# Reshaping a minibinder against a nitroreductase

The starting design is a 92-residue minibinder that lays a β-sheet against the N-terminal helix and nearby loops of a nitroreductase from Actinomycetota.

Target sequence: MADAHTFLYRKTGGRIGARVPGGRGRMLLLDHVGAKSGTLRTSPLLYVPDGDNLVLVASKGGFPKNPAWFHNLKANPETYVQVDDERRRVHTRLATATERPRLWDLAVTVWPGYEDYRRRTDREIPLVVLEPA

Starting binder sequence: ERLTLSVYRERIDGILFVVIDVPGTLEEFRRIVRKVLRRVRRRADPDSVLEVYYSQIEDFLYFTVMGRDKDGKEFVVSISLAQNEDFTPEEQ

Modelled complex:
């Protein structure tokens, strides 16, 4: 059973489930395959637009460990996302050190809470770039 | 500028979707959830089963209740809050 958020997002083409409370950002649905289990999972995640690319922040609410989807994407970087009513194939990669400062600033404009998350953890929060495939 | 409660309604494939964005605190979110549950219980078909879900995505908390009203029509109510603390559901 998909969780209620994913169900609502899929059923409505994102009309419900893509909006973030407070109106600042939007969510996508990320397909990712469990690195060990091989199980396909779908996770709703806030994304940061950057031209033709989308950026995900592996913050897990400031928790000190990276989220499972980050590890799954490292193992299997080709996947699909749903953005509103559109399914897209993407190639995922870690942001380079050169682009990271710019992408972090963009992420904070989408959700200022990312600065609070950064303060809670000693780990550098990964930024994952989703490129059109 | 002060944020206000946002409510969106849309019927899709015969299902009524109601989305409530709570602009305030976790305590206000809990109050709205309780108010919605009371209203839903009065309007729901007493023979139907209400499905209740909680989730947290980043700092965004979601409470969803789904069911069927007394006219047999399906509904989904989703209540959300942007906040940075872990959510522990109250007893329902």
């Amino acid at each position: 059973m998909a969780d209620a958020h994913t169900f609502l997002y899929r059923k409505t083409g994102g009309r419900i489930g893509a909006r973030v409370p407070g109106g600042r950002g939007r969510m996508l649905l990320l397909d990712h395959v469990g690195a060990k289990s091989g199980t396909l999972r779908t996770s709703p995640l806030l994304y940061v637009p950057d031209g033709d690319n989308l950026v995900l922040v592996a913050s897990k609410g400031g928790f000190p460990k990276n989220p499972a989807w980050f590890h799954n994407l490292k193992a299997n970087p080709e996947t699909y996302v749903q953005v509103d009513d559109e399914r897209r194939r993407v190639h995922t990669r870690l942001a380079t050190a050169t682009e990271r400062p710019r992408l972090w600033d963009l992420a904070v404009t989408v959700w200022p809470g990312y600065e609070d998350y950064r303060r809670r953890t000693d780990r550098e929060i990964p930024l994952v770039v989703l490129e059109p495939a | 500028e002060r944020l206000t409660l946002s409510v969106y309604r849309e019927r899709i494939d015969g299902i009524l979707f109601v989305v409530i964005d709570v602009p305030g605190t976790l305590e206000e979110f809990r109050r709205i959830v309780r108010k919605v549950l009371r209203r839903v219980r009065r309007r729901a078909d007493p023979d139907s089963v209400l499905e209740v879900y909680y989730s947290q995505i980043e700092d965004f908390l979601y409470f969803t209740v789904m069911g069927r009203d007394k006219d047999g029509k399906e509904f989904v109510v989703s209540i959300s809050l942007a906040q940075n603390e872990d959510f522990t559901p109250e007893e329902q």

Binder Phe60 sits among the target's Val20, Pro21, Met27, Leu46 and Trp111, while binder Ile57 rests on the target's His5, Met27 and Pro44. Binder Glu10 and Asp13 form salt bridges with target Arg15 and Lys11, respectively, and binder Asp59 hydrogen-bonds to target Tyr117.

Every structure and every verdict on binding here comes from prediction, not measurement. Each mutant is built on and compared with the parent, the best design so far. Substitutions are always in the binder, and target residues are identified as such.

## 1. Ser55→Glu and Leu81→Phe

The Ser55→Glu, Leu81→Phe mutant looks like a large improvement in predicted binding. Ser55, on strand 3, has no stable partner, but glutamate reaches the backbone of target Ala4 and His5 and hydrogen-bonds to both. The first turn of a helix exposes amide NH groups, so the carboxylate plausibly caps it, despite the like charge of target Asp3 nearby.

Position 81, on strand 5, only grazes target Pro21 before and after, making Glu55 the likelier contributor, though the two are not tested apart. Elsewhere, Glu58 and Asp21 gain hydrogen bonds to the backbone of target Leu46 and Gly22, respectively. This mutant becomes the parent.

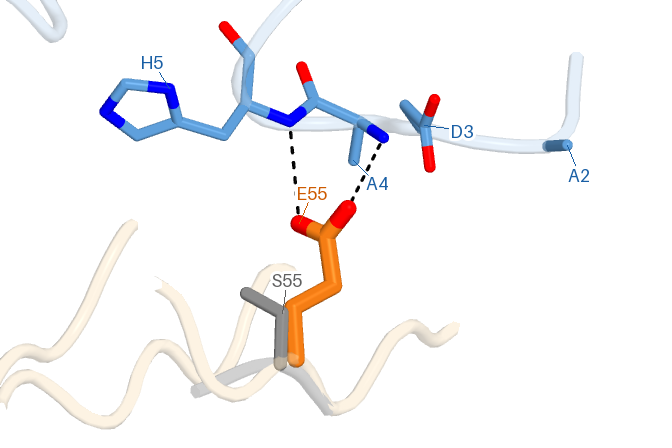
Ser55→Glu, with the old side chain in gray, the new one in orange, and target Ala2, Asp3, Ala4 and His5 in blue. Each close-up shows one of several predicted models, with close polar atoms joined by dashes; the text counts only contacts that most of the models share.

## 2. Asp21→Glu and Phe60→Tyr

In silico, Asp21→Glu with Phe60→Tyr should lower affinity sharply. On strand 2, Glu21 trades the bond to target Gly22 for a salt bridge with target Arg19. On strand 4, Tyr60 loses contact with target Trp111, as does a hydrogen bond from neighboring Asp59. The added hydroxyl may fit poorly in this largely nonpolar pocket. The parent is kept.

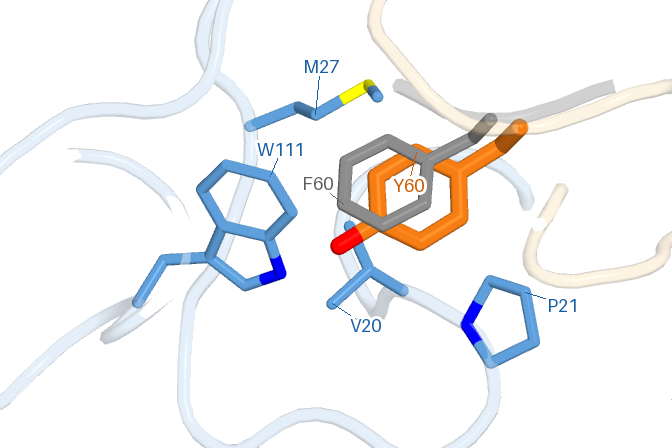
Phe60→Tyr with target Val20, Pro21, Met27 and Trp111.

## 3. Val19→Thr and Ala82→Ser

With Val19→Thr and Ala82→Ser, the predicted interaction is about as strong as before. Thr19 loosens the packing of strand 2 on target Ile16, and Ser82, like alanine, only brushes target Pro21 and Trp111. Asp21 also loses its bond to target Gly22, which suggests that this bond is dispensable. Neither substitution is carried forward.

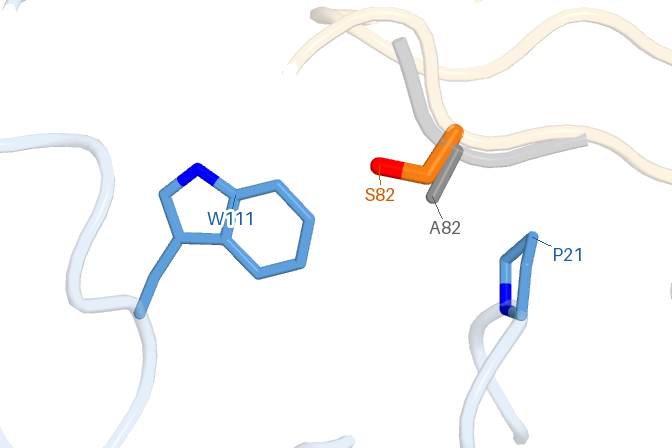
Ala82→Ser beside target Pro21 and Trp111.

## 4. Asp21→Gln and Ser80→Leu

The Asp21→Gln, Ser80→Leu mutant is predicted to engage the target far less strongly than the parent does. Both original residues lie against target Pro21, so larger side chains may crowd that loop. The mutant cannot be placed reliably on the target, however, leaving no new contacts to test this idea. The parent stands.

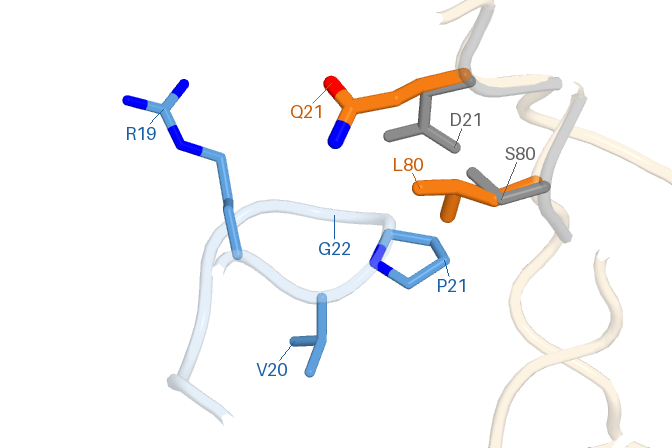
Asp21→Gln and Ser80→Leu laid onto the parent's pose, near target Arg19, Val20, Pro21 and Gly22.

## 5. Ser80→Tyr and Glu91→Gln

For Ser80→Tyr with Glu91→Gln, the computed verdict is unfavorable. Tyr80, on strand 5, keeps the contact with target Pro21 and adds a hydrogen bond to the backbone of target Gly17. But Asp59 loses its bond to target Trp111, and Met66 leaves target Phe7, so accommodating the ring may disturb the fit elsewhere. Loop position 91 has no lasting contact in either form. The mutant is dropped.

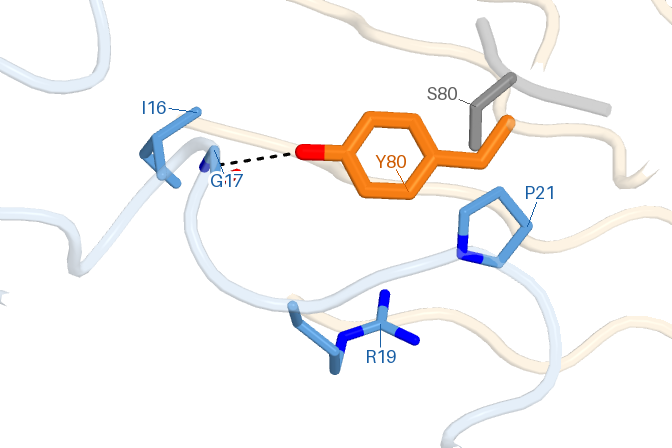
Ser80→Tyr with target Ile16, Gly17, Arg19 and Pro21.

## 6. Asp21→Ala and Tyr62→Ala

The Asp21→Ala, Tyr62→Ala mutant looks like a long step backward in the model. Ala21 gives up target Pro21 and Gly22. Position 62, on strand 4, loses its packing on target His5 and meets target Ile16 instead, with the binder in a different pose. Trimming both side chains probably removes support that seats the sheet. The parent is retained.

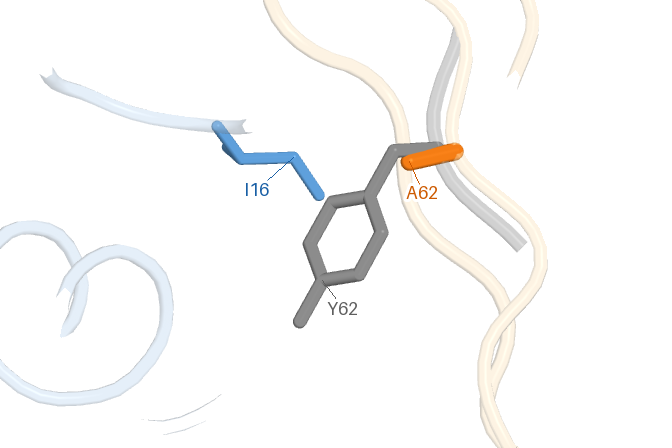
Tyr62→Ala near target Ile16, with the parent laid onto the new pose.

## 7. Glu55→Gln and Met66→Pro

By calculation, Glu55→Gln with Met66→Pro should greatly reduce affinity. Gln55 hydrogen-bonds to target Asp3 and His5 but lacks the bond to the backbone of target Ala4. Pro66 forfeits methionine's packing on target Met1, Ala4, Phe7 and Leu8, and proline, with no backbone NH, generally suits a strand poorly. Either change could explain the decline, and neither is kept.

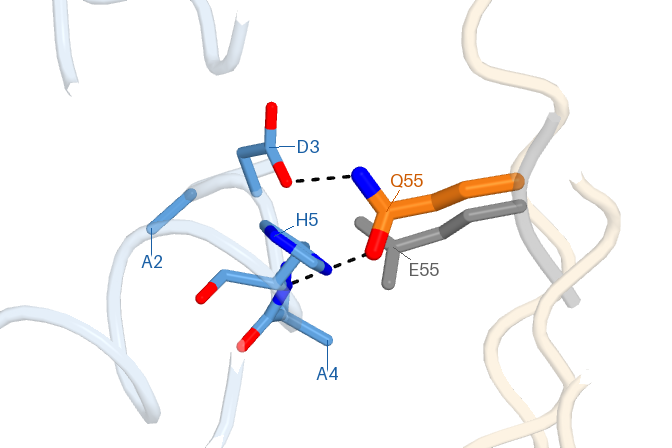
Glu55→Gln with target Ala2, Asp3, Ala4 and His5.

## 8. Tyr53→Ile and Phe60→Met

With Tyr53→Ile and Phe60→Met, the modelled interaction is severely undermined. Ile53, on strand 3, still touches target Ala4 but no longer target Met1. Met60 keeps most of the pocket contacts yet misses target Trp111, as tyrosine does, and the adjacent loop loses its bonds to target Leu46 and Trp111. Phenylalanine's shape may help position that loop. The parent is unchanged.

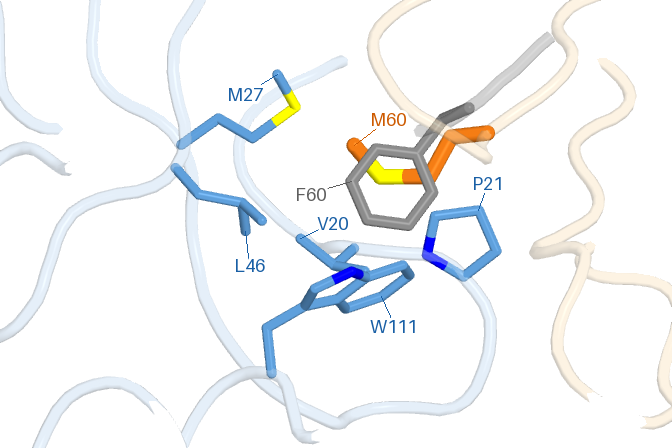
Phe60→Met with target Val20, Pro21, Met27, Leu46 and Trp111.

## 9. Glu55→Leu and Ser80→Thr

The Glu55→Leu, Ser80→Thr mutant is expected to bind much more weakly than the parent. Its placement is too uncertain for contacts to explain why. Chemically, leucine's side chain cannot accept hydrogen bonds from the target helix, and threonine adds a branch where serine meets target Pro21. Both substitutions are discarded.

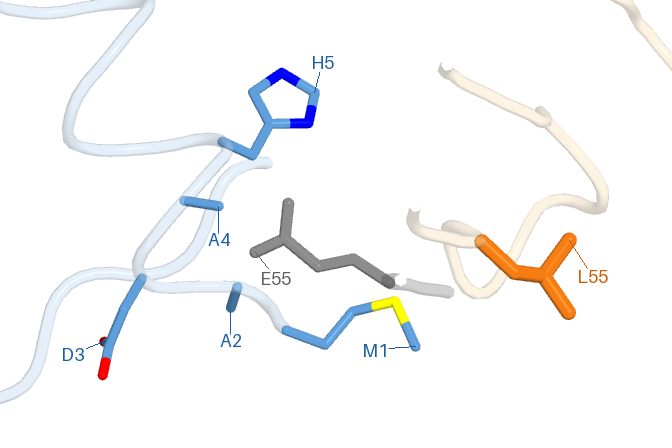
Glu55→Leu with target residues Met1 through His5.

## 10. Glu51→His and Phe87→Asp

For Glu51→His with Phe87→Asp, the prediction is no appreciable effect. Position 51, on strand 3, gives up only a glancing touch on target Met1, and loop position 87 has no steady partner before or after. Both appear peripheral to the interface. The parent stays.

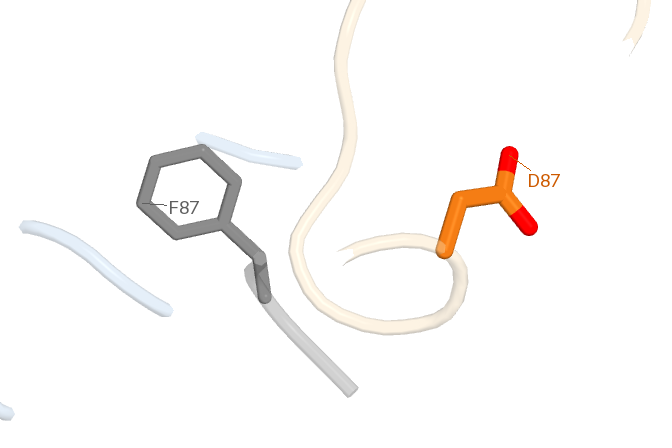
Phe87→Asp, with the parent laid onto the new pose and no target residue close enough to draw.

## 11. Glu55→Tyr and Phe60→Tyr

The Glu55→Tyr, Phe60→Tyr mutant looks like a major setback for predicted binding. Tyr55 packs and hydrogen-bonds with target His5 but does not reproduce glutamate's backbone bonds. Tyr60 touches target Leu46 in place of target Trp111, and the Glu58 and Asp59 bonds to those residues disappear. A salt bridge from Asp13 to target Lys11 apparently cannot compensate. The mutant is set aside.

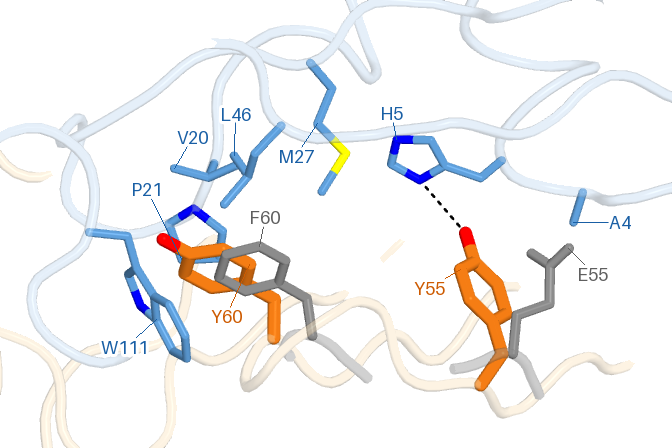
Phe60→Tyr and Glu55→Tyr with target residues including Ala4, His5, Pro21, Leu46 and Trp111.

## 12. Asp21→Ser and Ala82→Leu

In silico, Asp21→Ser with Ala82→Leu should lower affinity steeply. Ser21 loses both target Pro21 and Gly22, while Leu82, on strand 5, packs against target Trp111. Lost packing at one site or excess bulk at the other could be responsible, and the contacts do not settle which. The parent remains.

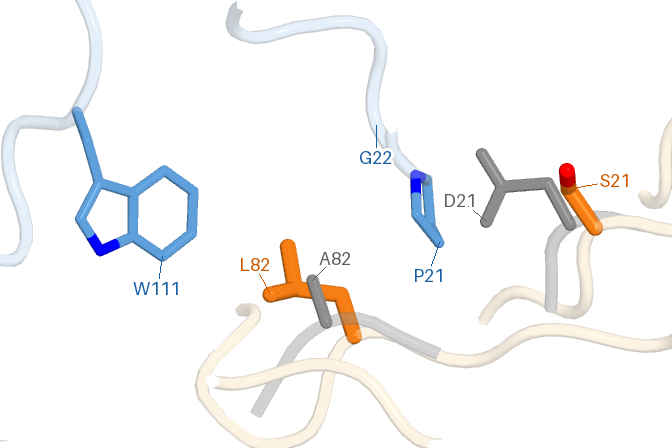
Ala82→Leu and Asp21→Ser with target Pro21, Gly22 and Trp111.

## 13. Glu55→Asn and Ala82→Tyr

With Glu55→Asn and Ala82→Tyr, the computed interaction is greatly weakened. Asn55 only skims target Asp3 and His5, probably being too short to cap the helix. Tyr82 gains packing on target Pro21 and Trp111, but the loop bonds to target Leu46 and Trp111 are lost again. Neither substitution is retained.

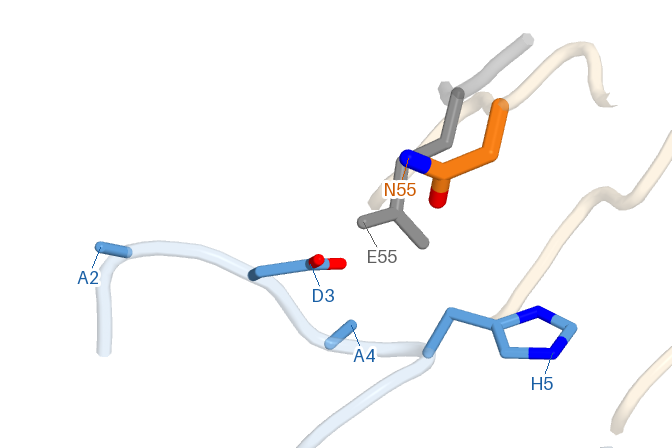
Glu55→Asn with target Ala2, Asp3, Ala4 and His5.

## 14. Tyr8→Arg and Tyr62→Phe

The Tyr8→Arg, Tyr62→Phe mutant is predicted to engage the target more strongly than the parent does. On strand 1, Arg8 exchanges packing on target Ile16 for a hydrogen bond to the backbone of target Arg15, although it approaches the like charge of target Arg19. Phe62 keeps target His5 and adds target Met27, whose nonpolar side chain may prefer a ring without a hydroxyl. The gain cannot be assigned to either substitution alone, and both pass into the new parent.

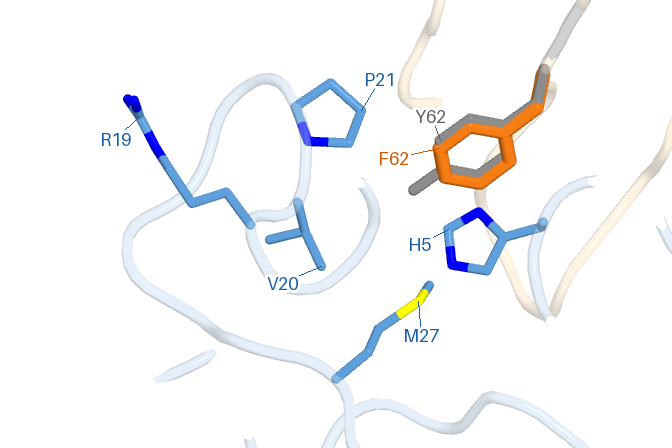
Tyr62→Phe with target His5, Arg19, Val20, Pro21 and Met27.

## 15. Glu55→Ser and Met66→Leu

For Glu55→Ser with Met66→Leu, the modelled result is strongly unfavorable. Serine hydrogen-bonds to target His5 but lacks glutamate's hold on the helix backbone, and the binder shifts. Leu66 packs on target Leu8 as methionine does, so loss of the cap is the more plausible cause. The parent is kept.

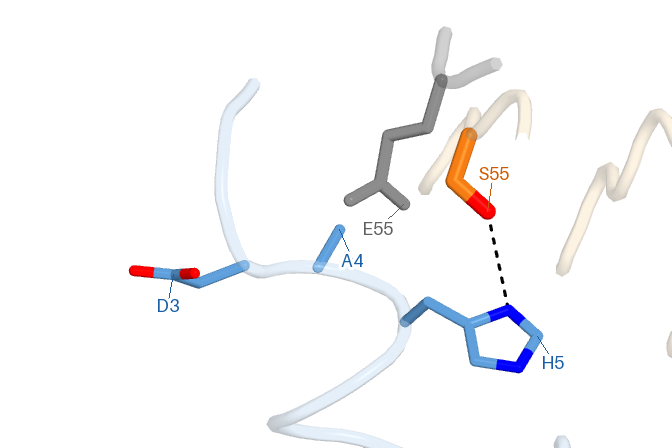
Glu55→Ser with target Asp3, Ala4 and His5.

## 16. Glu55→Tyr and Gln83→Tyr

The Glu55→Tyr, Gln83→Tyr mutant looks much worse in the prediction. Tyr55 lies against target Met1 and His5 and hydrogen-bonds to the latter, but the backbone bonds are gone. Loop position 83 merely swaps a faint contact with target Tyr117 for one with target Trp111. Aromatic packing again seems a poor replacement for the cap, and the parent stands.

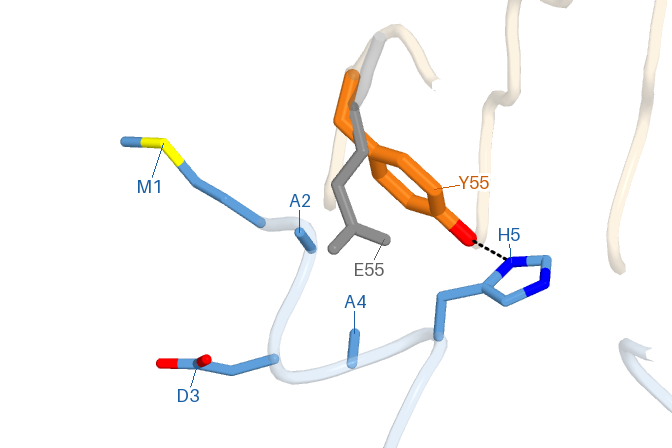
Glu55→Tyr with target residues Met1 through His5.

## 17. Glu51→His and Ser78→Ile

By calculation, Glu51→His with Ser78→Ile should raise affinity. Ser78, on strand 5, has no stable contact, whereas isoleucine reaches target Leu8, a hydrophobic partner on the helix. His51 makes no lasting contact and also appears in the neutral mutant 10, so Ile78 probably supplies the gain. Arg8 loses its bond to target Arg15, suggesting that this bond is not essential. The mutant becomes the parent.

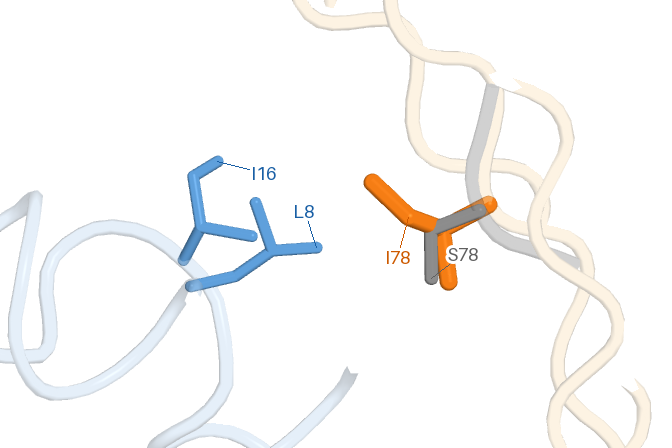
Ser78→Ile with target Leu8 and Ile16.

## 18. Thr88→Ile and Glu91→Asp

With Thr88→Ile and Glu91→Asp, the predicted interaction is essentially undisturbed. Position 88 trades a marginal contact with target Arg120 for one with target Gly61, and position 91 still has no steady partner. These C-terminal loop sites seem to contribute little, and neither substitution is adopted.

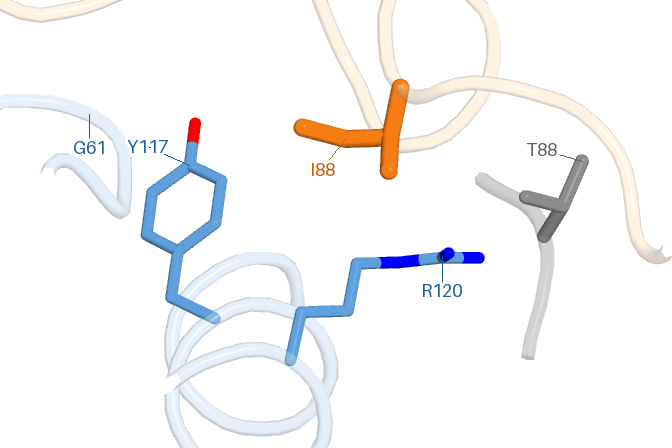
Thr88→Ile with target Gly61, Tyr117 and Arg120, the parent laid onto the new pose.

## The resulting design

The best design overall is mutant 17, which carries Tyr8→Arg, Glu51→His, Ser55→Glu, Tyr62→Phe, Ser78→Ile and Leu81→Phe. Its predicted binding is far better than that of the starting design, and its interface is modelled with confidence.

Final binder sequence: ERLTLSVRRERIDGILFVVIDVPGTLEEFRRIVRKVLRRVRRRADPDSVLHVYYEQIEDFLFFTVMGRDKDGKEFVVIISFAQNEDFTPEEQ

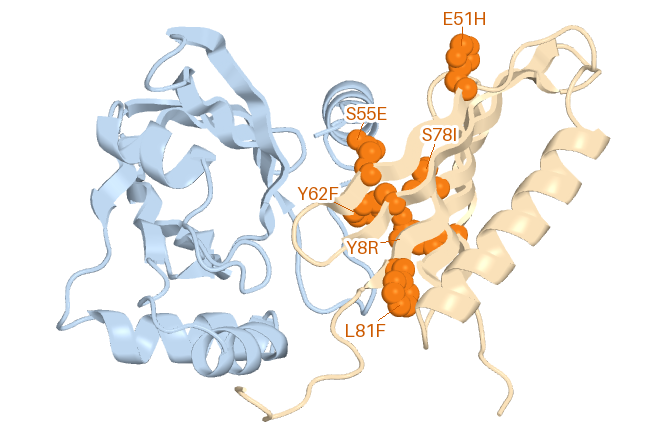
The final complex, with the target in pale blue, the binder in pale orange and side chains that differ from the start as orange spheres.

## What this target wants from a binder

Because substitutions come in pairs, preferences at single positions are inferences. The predictions most consistently favor glutamate at binder position 55, capping the helix at target Ala4 and His5. Every mutant that replaces it, whether with Gln, Leu, Tyr, Asn or Ser, fares far worse.

They also favor nonpolar side chains on the sheet: Phe60 among target Val20, Pro21, Met27 and Trp111, Phe62 alongside Ile57 on target His5 and Met27, and Ile78 alongside Met66 on target Leu8. In the loop between strands 3 and 4, Glu58 bonds to the backbone of target Leu46, and Asp59 to target Trp111 and Tyr117. Neither is varied, but every mutant that loses the bond to target Leu46 or Trp111 has weaker predicted binding.

Near target Pro21 and Trp111, the predictions favor keeping Asp21 and small residues at positions 80 and 82, while peripheral positions such as 51, 88 and 91 appear tolerant. They argue against bulk at 80 or 82, tyrosine or methionine at 60, removing the ring at 62, and proline at 66.